Researcher: The target is antibiotic biosynthesis monooxygenase from Actinomycetes.

Target sequence: MSTIELNGTLICKDVSDVSSVERFLPKHVELSRDEPGCLRFEVTQSDDPLVWNVSEQSTDQASFDSHQARVKASEWGHATSHIPCDYTIARPEEAEMVDYHRQSPSGSPGRDSDGGIH

Starting minibinder: MSEFLRGLSREEYRDYKRAAKIYMQIMFRPAQEILASGLFSEEDSKAVSETAEIVEGYLRDPKFQIPEEEELKEIQRRGRKVVKLYKKLKAQ

Backbone model:
Amino acid sequence: MSTIELNGTLICKDVSDVSSVERFLPKHVELSRDEPGCLRFEVTQSDDPLVWNVSEQSTDQASFDSHQARVKASEWGHATSHIPCDYTIARPEEAEMVDYHRQSPSGSPGRDSDGGIH
Amino acid sequence: MSEFLRGLSREEYRDYKRAAKIYMQIMFRPAQEILASGLFSEEDSKAVSETAEIVEGYLRDPKFQIPEEEELKEIQRRGRKVVKLYKKLKAQ
């Protein structure tokens, strides 16, 4: 088993999206960092105030999957599901990398699969 | 006050106001760096300068009053150009 890394961006359309992120982010970070398999969880606003950098590391695939499931059902997940994202999911010890992209609902729907096929 | 703002709960209004202020705070420094660089056309520099002046006007007011809805949309449109030029600057 190897660690799973997720890195990428959450791409707000406007200040309204940013407001939603800011409102729900503190609890989202707290709950994510409280997960036993969470090695790193960071969400920081970039030099583009509409774009947020996301950096996560999980102990193994099971921890990563549990995190994804909890997030999907959370207040954060519901409040931010409409915000596009571009993530890269990697297993560095296995030299494996998969992209994941979620489009805005008014644009193209994102793929719905685990491990970047999602 | 716009119809959009009147539809917000007190907490939502507070969060939106904070986000608008932070947006402008983050935008101002990239705009100043672009202008200081001297690397952009007169037309681009003028556009960035106008954005910086607008943003500074709001931020200078200690009671930061959120712009009217259409004004904030225009500020965000202008801000996207600042971001585009700032990315070019950082790629130098």

All structures and binding outcomes here are computed predictions, not measurements.

Do the binder substitutions glutamate 12 to alanine, tyrosine 16 to valine and tyrosine 23 to leucine leave binding better or worse?

Modeller: Far worse, by prediction. In the starting binder, Tyr16 rests against target Val15 and Ser16, and Tyr23 against target Val15, Pro49 and Leu50. Smaller side chains may cover this largely nonpolar surface poorly, but the candidate has no reliable placement to confirm that. The starting design remains the parent, on which candidates are built until one outranks it.

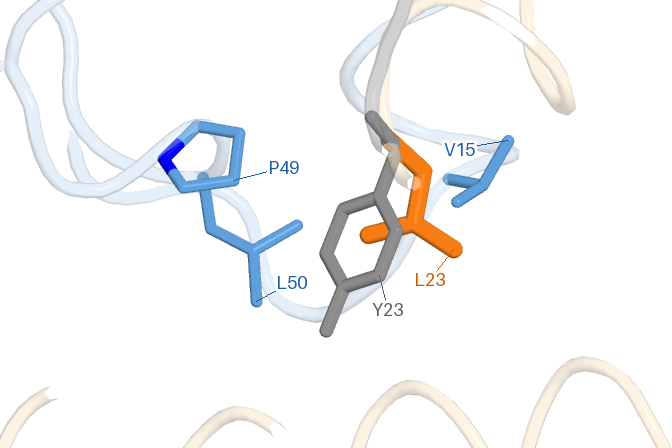
Tyrosine 23 to leucine is overlaid on the parent's pose, with the old side chain gray, the new orange, and target Val15, Pro49 and Leu50 blue. The close-ups each come from a single predicted structure, whose polar contacts are dashed; the discussion ignores those that don't recur across predictions.

Researcher: Would methionine 24 to phenylalanine with glutamine 76 to glutamate weaken binding or strengthen it?

Modeller: Weaken it greatly, the prediction says. Binder Gln76 touches target Asp14 and Val15 and hydrogen-bonds to the latter's backbone, while binder Met24 has no stable target contact. The candidate's binding geometry is uncertain, so neither substitution can be singled out.

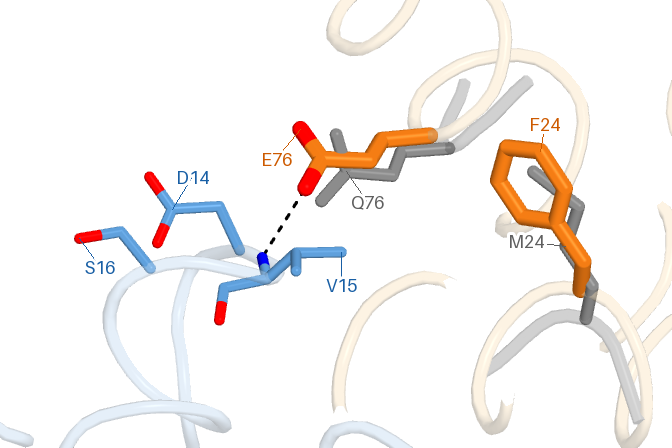
Glutamine 76 to glutamate and methionine 24 to phenylalanine appear with target Asp14, Val15 and Ser16.

Researcher: How does a candidate with arginine 18 to asparagine, alanine 19 to histidine and valine 83 to isoleucine rank against the parent?

Modeller: Far below it in predicted binding, with no dependable pose. Binder Ala19 sits against target Val18 and Ser19, where a histidine ring may not fit. The other substitutions could also matter, as binder Val83 meets target Asp48 and binder Arg18 grazes target Glu22.

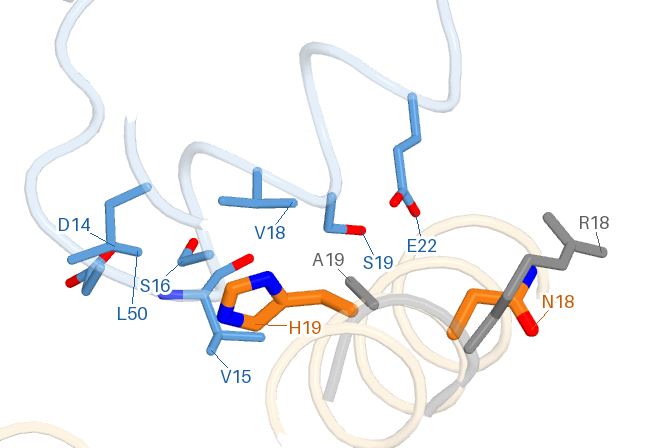
Alanine 19 to histidine and arginine 18 to asparagine are overlaid on the parent's pose near target Val18, Ser19 and Glu22.

Researcher: Tell me whether tyrosine 16 to glycine, tyrosine 23 to leucine and arginine 80 to tryptophan leave binding better or worse.

Modeller: Much worse, as modelled, and the binder cannot be placed with confidence. Both aromatic rings that meet target Val15 are gone again, and glycine may loosen the binder's second helix. Binder Arg80 only brushes target Lys13 in the parent; what tryptophan does there is unclear.

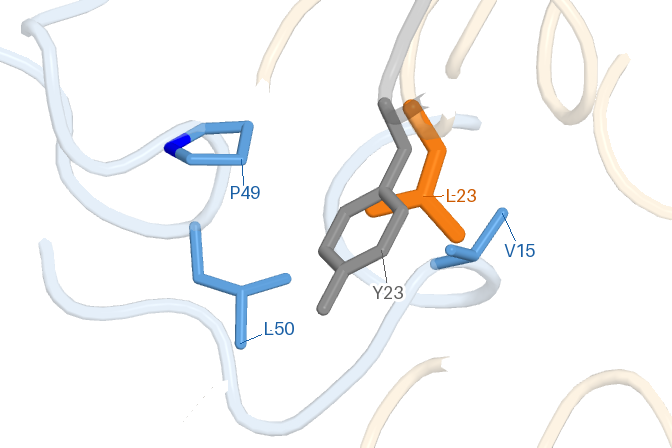
Tyrosine 23 to leucine is superimposed on the parent's pose beside target Val15, Pro49 and Leu50.

Researcher: Hypothetically, would isoleucine 22 to serine with glutamine 76 to glutamate make binding worse or better?

Modeller: Far better, by prediction, and both pass into the new parent. Binder Ile22 hardly reaches target Glu22 and Gln45, whereas serine hydrogen-bonds to that glutamate, so a small hydroxyl plausibly suits this polar patch. Binder Glu76 keeps glutamine's contacts. Its presence here suggests that phenylalanine 24 was the earlier liability, though neither is tested alone.

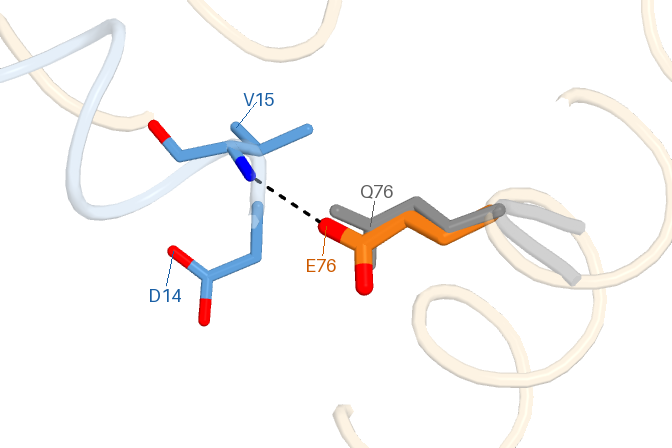
Glutamine 76 to glutamate is shown beside target Asp14 and Val15.

Researcher: Where does tyrosine 16 to asparagine with tyrosine 23 to leucine rank against this parent?

Modeller: Far below it in computed binding, without a trustworthy pose. The binder again gives up the rings lying around target Val15. Leucine 23 recurs in these losses, but always with a substitution at binder position 16, so their effects remain entangled.

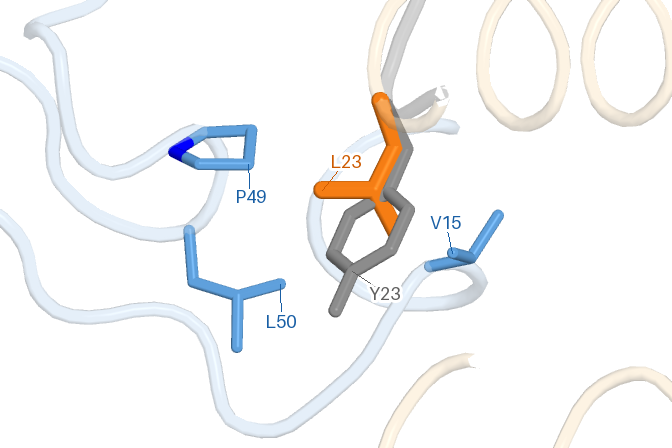
Tyrosine 23 to leucine is laid onto the parent's pose with target Val15, Pro49 and Leu50.

Researcher: Is binding better or worse with leucine 72 to lysine, glutamate 76 to aspartate and arginine 80 to alanine?

Modeller: Predicted binding is far worse. Binder Leu72 and Glu76 both lie against target Val15. Lysine would bring charge to that nonpolar side chain, and aspartate may be too short to reach its backbone. With no reliable pose, both explanations are inferences.

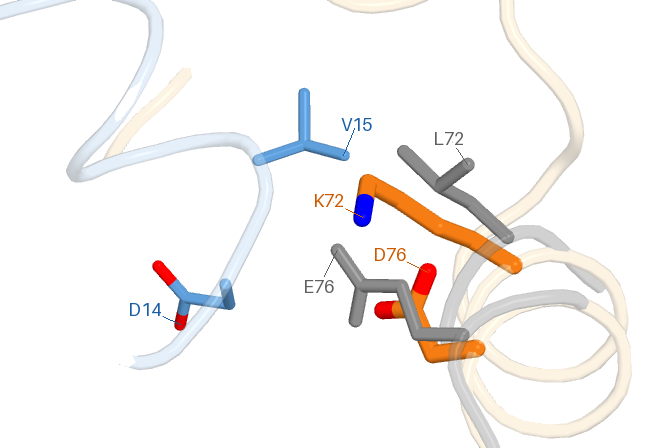
Glutamate 76 to aspartate and leucine 72 to lysine are overlaid on the parent's pose by target Asp14 and Val15.

Researcher: Would aspartate 15 to glutamate, isoleucine 26 to histidine and valine 83 to alanine hurt or help?

Modeller: They hurt predicted binding badly. Binder Ile26 spans target Gln45, Asp47 and Pro49, but histidine keeps only the proline. Binder Glu15 retains the salt bridge to target Arg23, and binder Ala83 still meets target Asp48. However, the backbone hydrogen bonds from binder positions 15 and 16 to target Ser19 disappear, and binder Ala19 and Leu72 lose target Val18 and Val15, respectively. That suggests a broadly loosened fit.

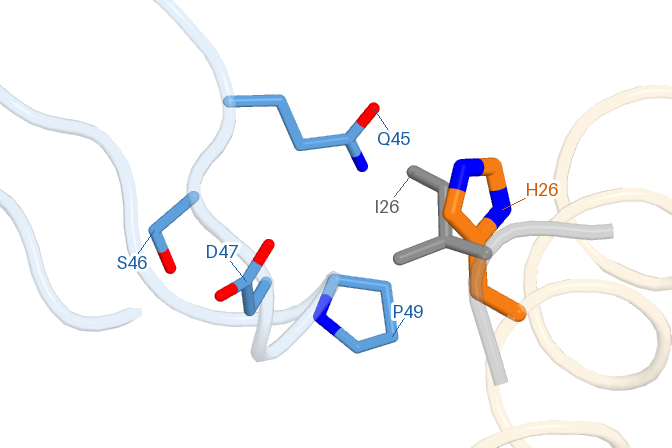
Isoleucine 26 to histidine appears with target Gln45, Ser46, Asp47 and Pro49.

Researcher: How should methionine 27 to leucine with glutamate 76 to isoleucine be ranked?

Modeller: About level in predicted binding, so the parent stays. Binder Leu27 loses methionine's contact with target Pro49, and binder Ile76 only skims target Asp14, Val15 and Leu50, without the hydrogen bond. A new hydrogen bond from binder Arg80 to the backbone of target Lys13 may compensate.

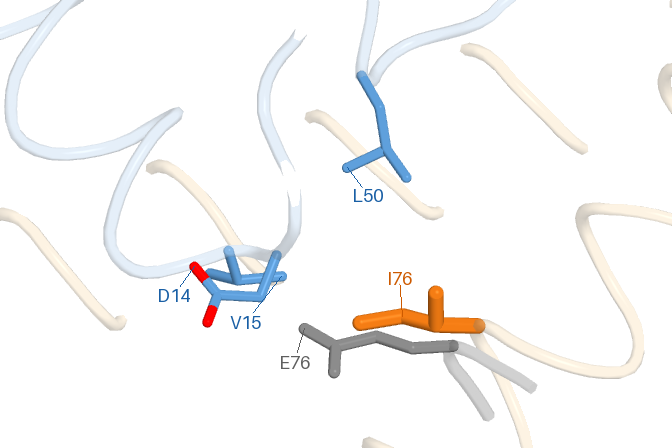
Glutamate 76 to isoleucine is shown near target Asp14, Val15 and Leu50.

Researcher: Do alanine 19 to valine, alanine 20 to methionine and tyrosine 23 to phenylalanine leave binding better or worse?

Modeller: Far worse in the prediction, with no convincing placement. Binder Ala19 adjoins target Val18 and Ser19, and binder Ala20 just reaches target Val15, so added bulk might push the helix away. Phenylalanine keeps the ring of binder Tyr23, but the missing hydroxyl could matter too.

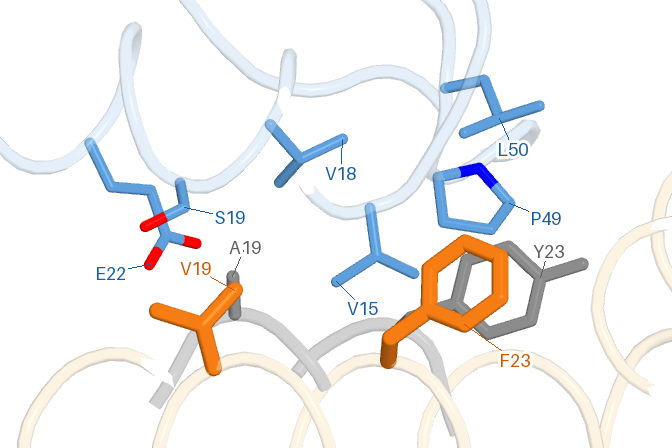
Alanine 19 to valine and tyrosine 23 to phenylalanine appear with target Val15, Val18, Ser19, Pro49 and Leu50.

Researcher: Would serine 22 to arginine, serine 45 to valine and glutamate 76 to glutamine make binding worse or better?

Modeller: Neither; predicted binding is about equal, and the parent is kept. Binder Arg22 replaces serine's hydrogen bond to target Glu22 with a salt bridge, suggesting that either polar partner serves. Binder Gln76 keeps glutamate's contacts, position 45 makes no stable contact either way, and Leu72 slips off target Val15.

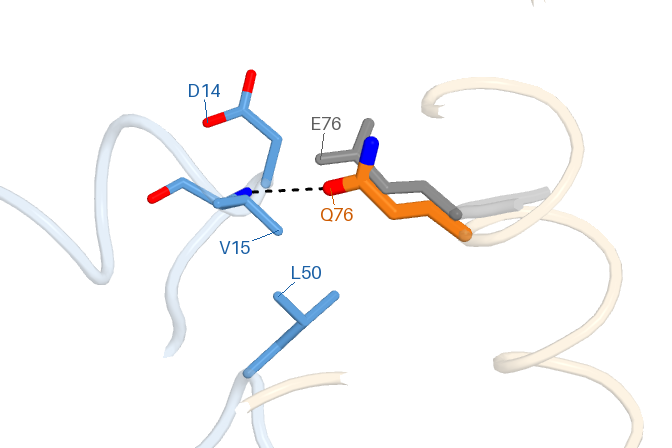
Glutamate 76 to glutamine is shown with target Asp14, Val15 and Leu50.

Researcher: Where does alanine 19 to arginine with isoleucine 26 to asparagine rank?

Modeller: Far below the parent in modelled binding, and its pose is unresolved. Arginine may crowd target Val18 and Ser19, where alanine fits, while asparagine offers less nonpolar surface than isoleucine to target Pro49.

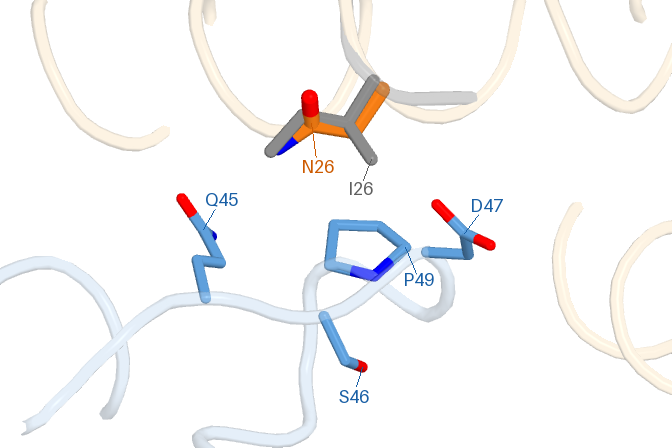
Isoleucine 26 to asparagine is overlaid on the parent's pose beside target Gln45, Ser46, Asp47 and Pro49.

Researcher: Tell me whether aspartate 15 to alanine, tyrosine 16 to methionine and proline 30 to asparagine leave binding better or worse.

Modeller: Better, by prediction, and this candidate becomes the parent. Binder Ala15 gives up aspartate's salt bridge to target Arg23 but nestles against that residue and Ser19, while binder Glu12 gains a bridge to the arginine. Flexible binder Met16 lies along target Val15, Ser16 and Ser19, so a ring is not essential there. Binder Asn30 hydrogen-bonds to the backbone of target Asp47, which proline scarcely reaches.

Binder positions 15 and 16 lose their backbone hydrogen bonds to target Ser19, but new ones link the backbone of binder Ala19 to target Glu22, and binder Ser22 to target Gln45. No single substitution can take the credit.

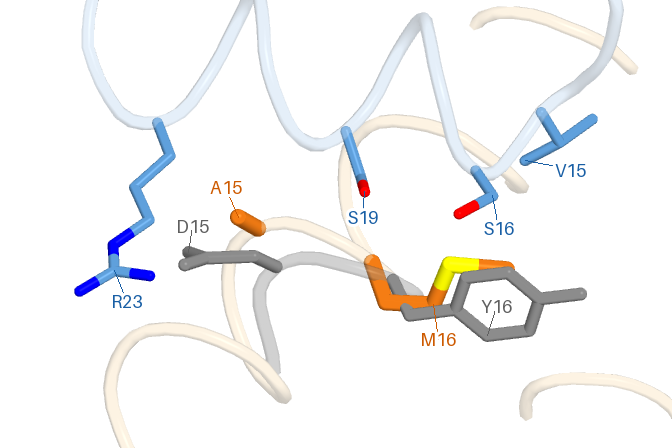
Tyrosine 16 to methionine and aspartate 15 to alanine appear with target Val15, Ser16, Ser19 and Arg23.

Researcher: Would alanine 19 to tyrosine, methionine 27 to valine and valine 83 to asparagine weaken binding or strengthen it?

Modeller: They are expected to weaken it sharply, and no credible pose emerges. In the parent, binder Met27 meets target Pro49 and binder Val83 meets target Asp48. Either contact could matter, but every candidate enlarging binder Ala19 fares badly, suggesting little room beside target Val18 and Ser19.

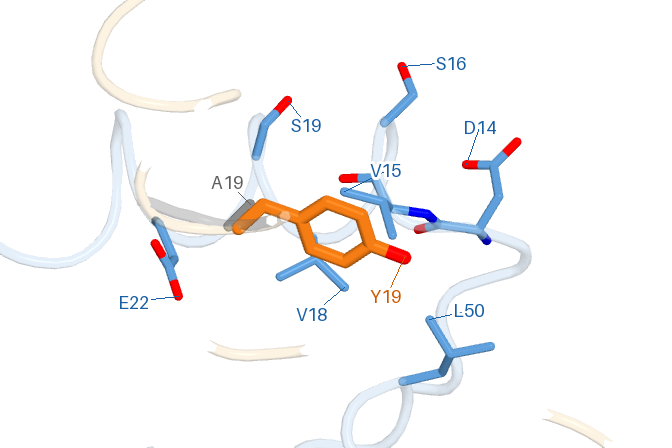
Alanine 19 to tyrosine is laid onto the parent's pose near target Val15, Val18, Ser19 and Glu22.

Researcher: How does serine 9 to glycine with arginine 14 to glutamate rank?

Modeller: Roughly level with the parent in predicted binding, and neither is carried forward. These binder positions have no lasting target contact before or after, which may be why even a charge reversal is tolerated.

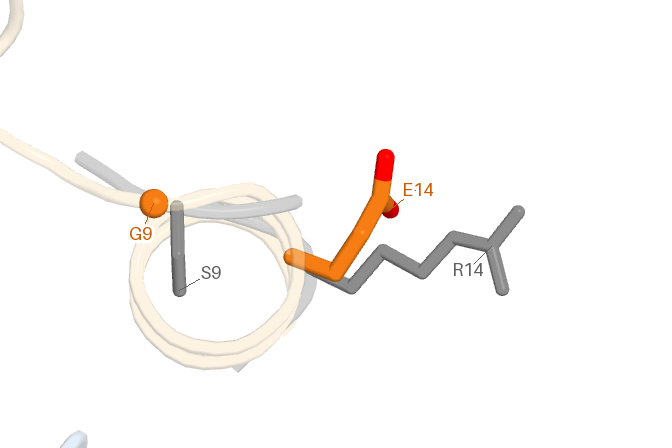
Serine 9 to glycine and arginine 14 to glutamate are shown with no target residue close enough to draw.

Researcher: Is binding better or worse with glutamate 12 to alanine and isoleucine 26 to valine?

Modeller: Worse, as computed. Binder Ala12 cannot keep the salt bridge to target Arg23. Binder Val26, a carbon smaller than isoleucine, holds target Pro49 but loses Gln45 and Asp47. Either loss could account for the decline.

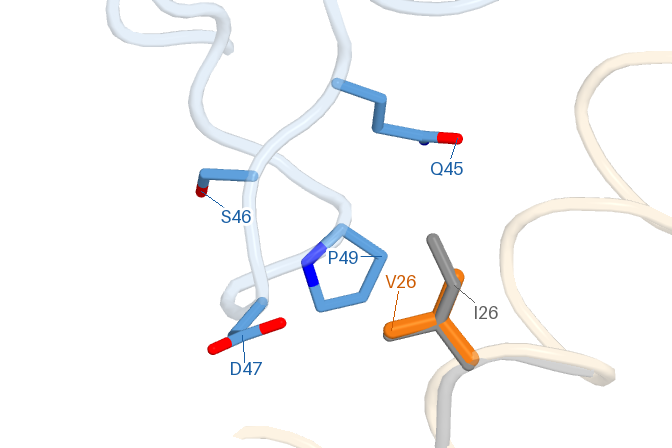
Isoleucine 26 to valine appears beside target Gln45, Ser46, Asp47 and Pro49.

Researcher: Hypothetically, would arginine 18 to methionine with asparagine 30 to aspartate hurt or help?

Modeller: Predicted binding suffers greatly, and the placement is unreliable. Binder Asn30 can donate a hydrogen bond to the backbone of target Asp47; aspartate's side chain cannot, and may be repelled by that acidic loop. Binder Arg18 only grazes target Glu22 and Arg23, but losing its charge could contribute.

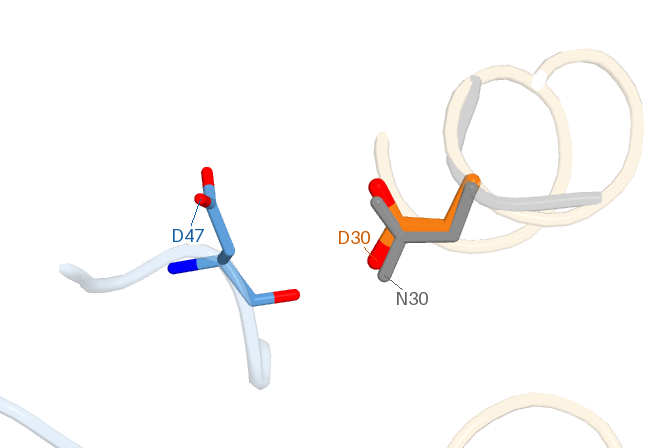
Asparagine 30 to aspartate is overlaid on the parent's pose beside target Asp47.

Researcher: How should glutamate 11 to arginine, alanine 20 to valine and leucine 72 to phenylalanine be ranked together?

Modeller: Below the parent in predicted binding. Binder Arg11 loses glutamate's salt bridge to target Arg23. Binder Val20 still skims target Val15 and binder Phe72 still leans on it, but binder Ala15, Met16 and Met27 lose their packing against target Ser19, Val15 and Pro49, respectively. A backbone hydrogen bond from binder Met16 to target Ser19 and a salt bridge from binder Lys87 to target Asp48 apparently do not make up the difference.

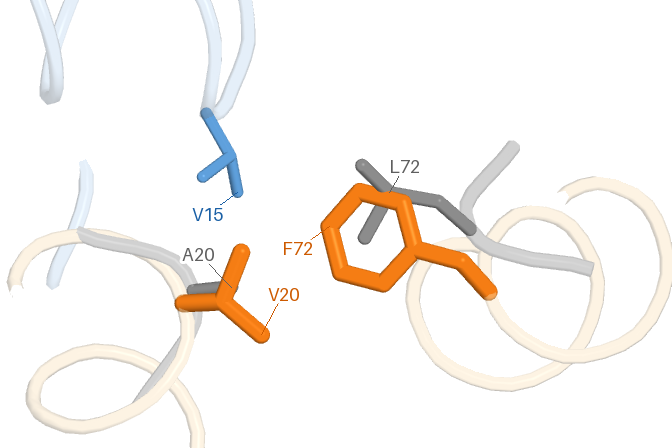
Leucine 72 to phenylalanine and alanine 20 to valine are shown with target Val15.

Researcher: Which design is best overall?

Modeller: The one combining isoleucine 22 to serine and glutamine 76 to glutamate with aspartate 15 to alanine, tyrosine 16 to methionine and proline 30 to asparagine. It is predicted to bind far better than the start, with a confidently modelled interface.

Final sequence: MSEFLRGLSREEYRAMKRAAKSYMQIMFRNAQEILASGLFSEEDSKAVSETAEIVEGYLRDPKFQIPEEEELKEIERRGRKVVKLYKKLKAQ

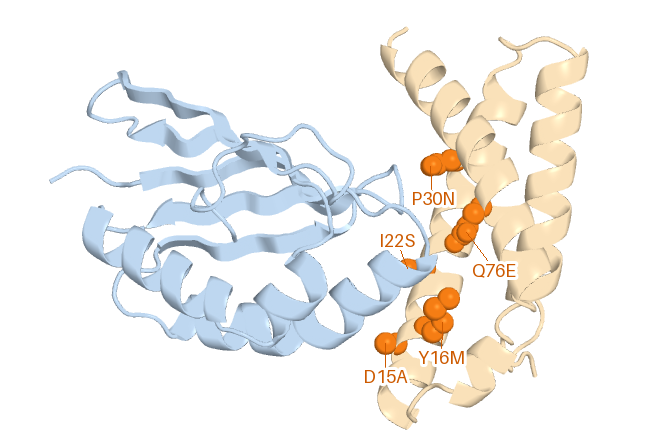
The final complex shows the target in pale blue and the binder in pale orange, with side chains that differ from the start as orange spheres.

Researcher: What does this target want from a binder?

Modeller: The predictions favor nonpolar cover for target Val15, Pro49 and Leu50, supplied by binder Met16, Tyr23, Ile26, Met27 and Leu72, with small alanines at binder positions 15 and 19 against the target helix. Around these they favor polar partners: acidic binder residues 11 and 12 for target Arg23, serine or arginine at binder position 22 for target Glu22, and a neutral donor at binder position 30 for the backbone of target Asp47. Binder Val83 and Tyr86 rest on the same acidic loop, while position 76 accepts glutamate or glutamine, and even isoleucine in one combination.

They disfavor enlarging binder Ala19, replacing Tyr23 or Ile26, removing the acids at 11 or 12, and putting aspartate at 30 or lysine at 72. Because the substitutions come in groups, each of these preferences remains an inference.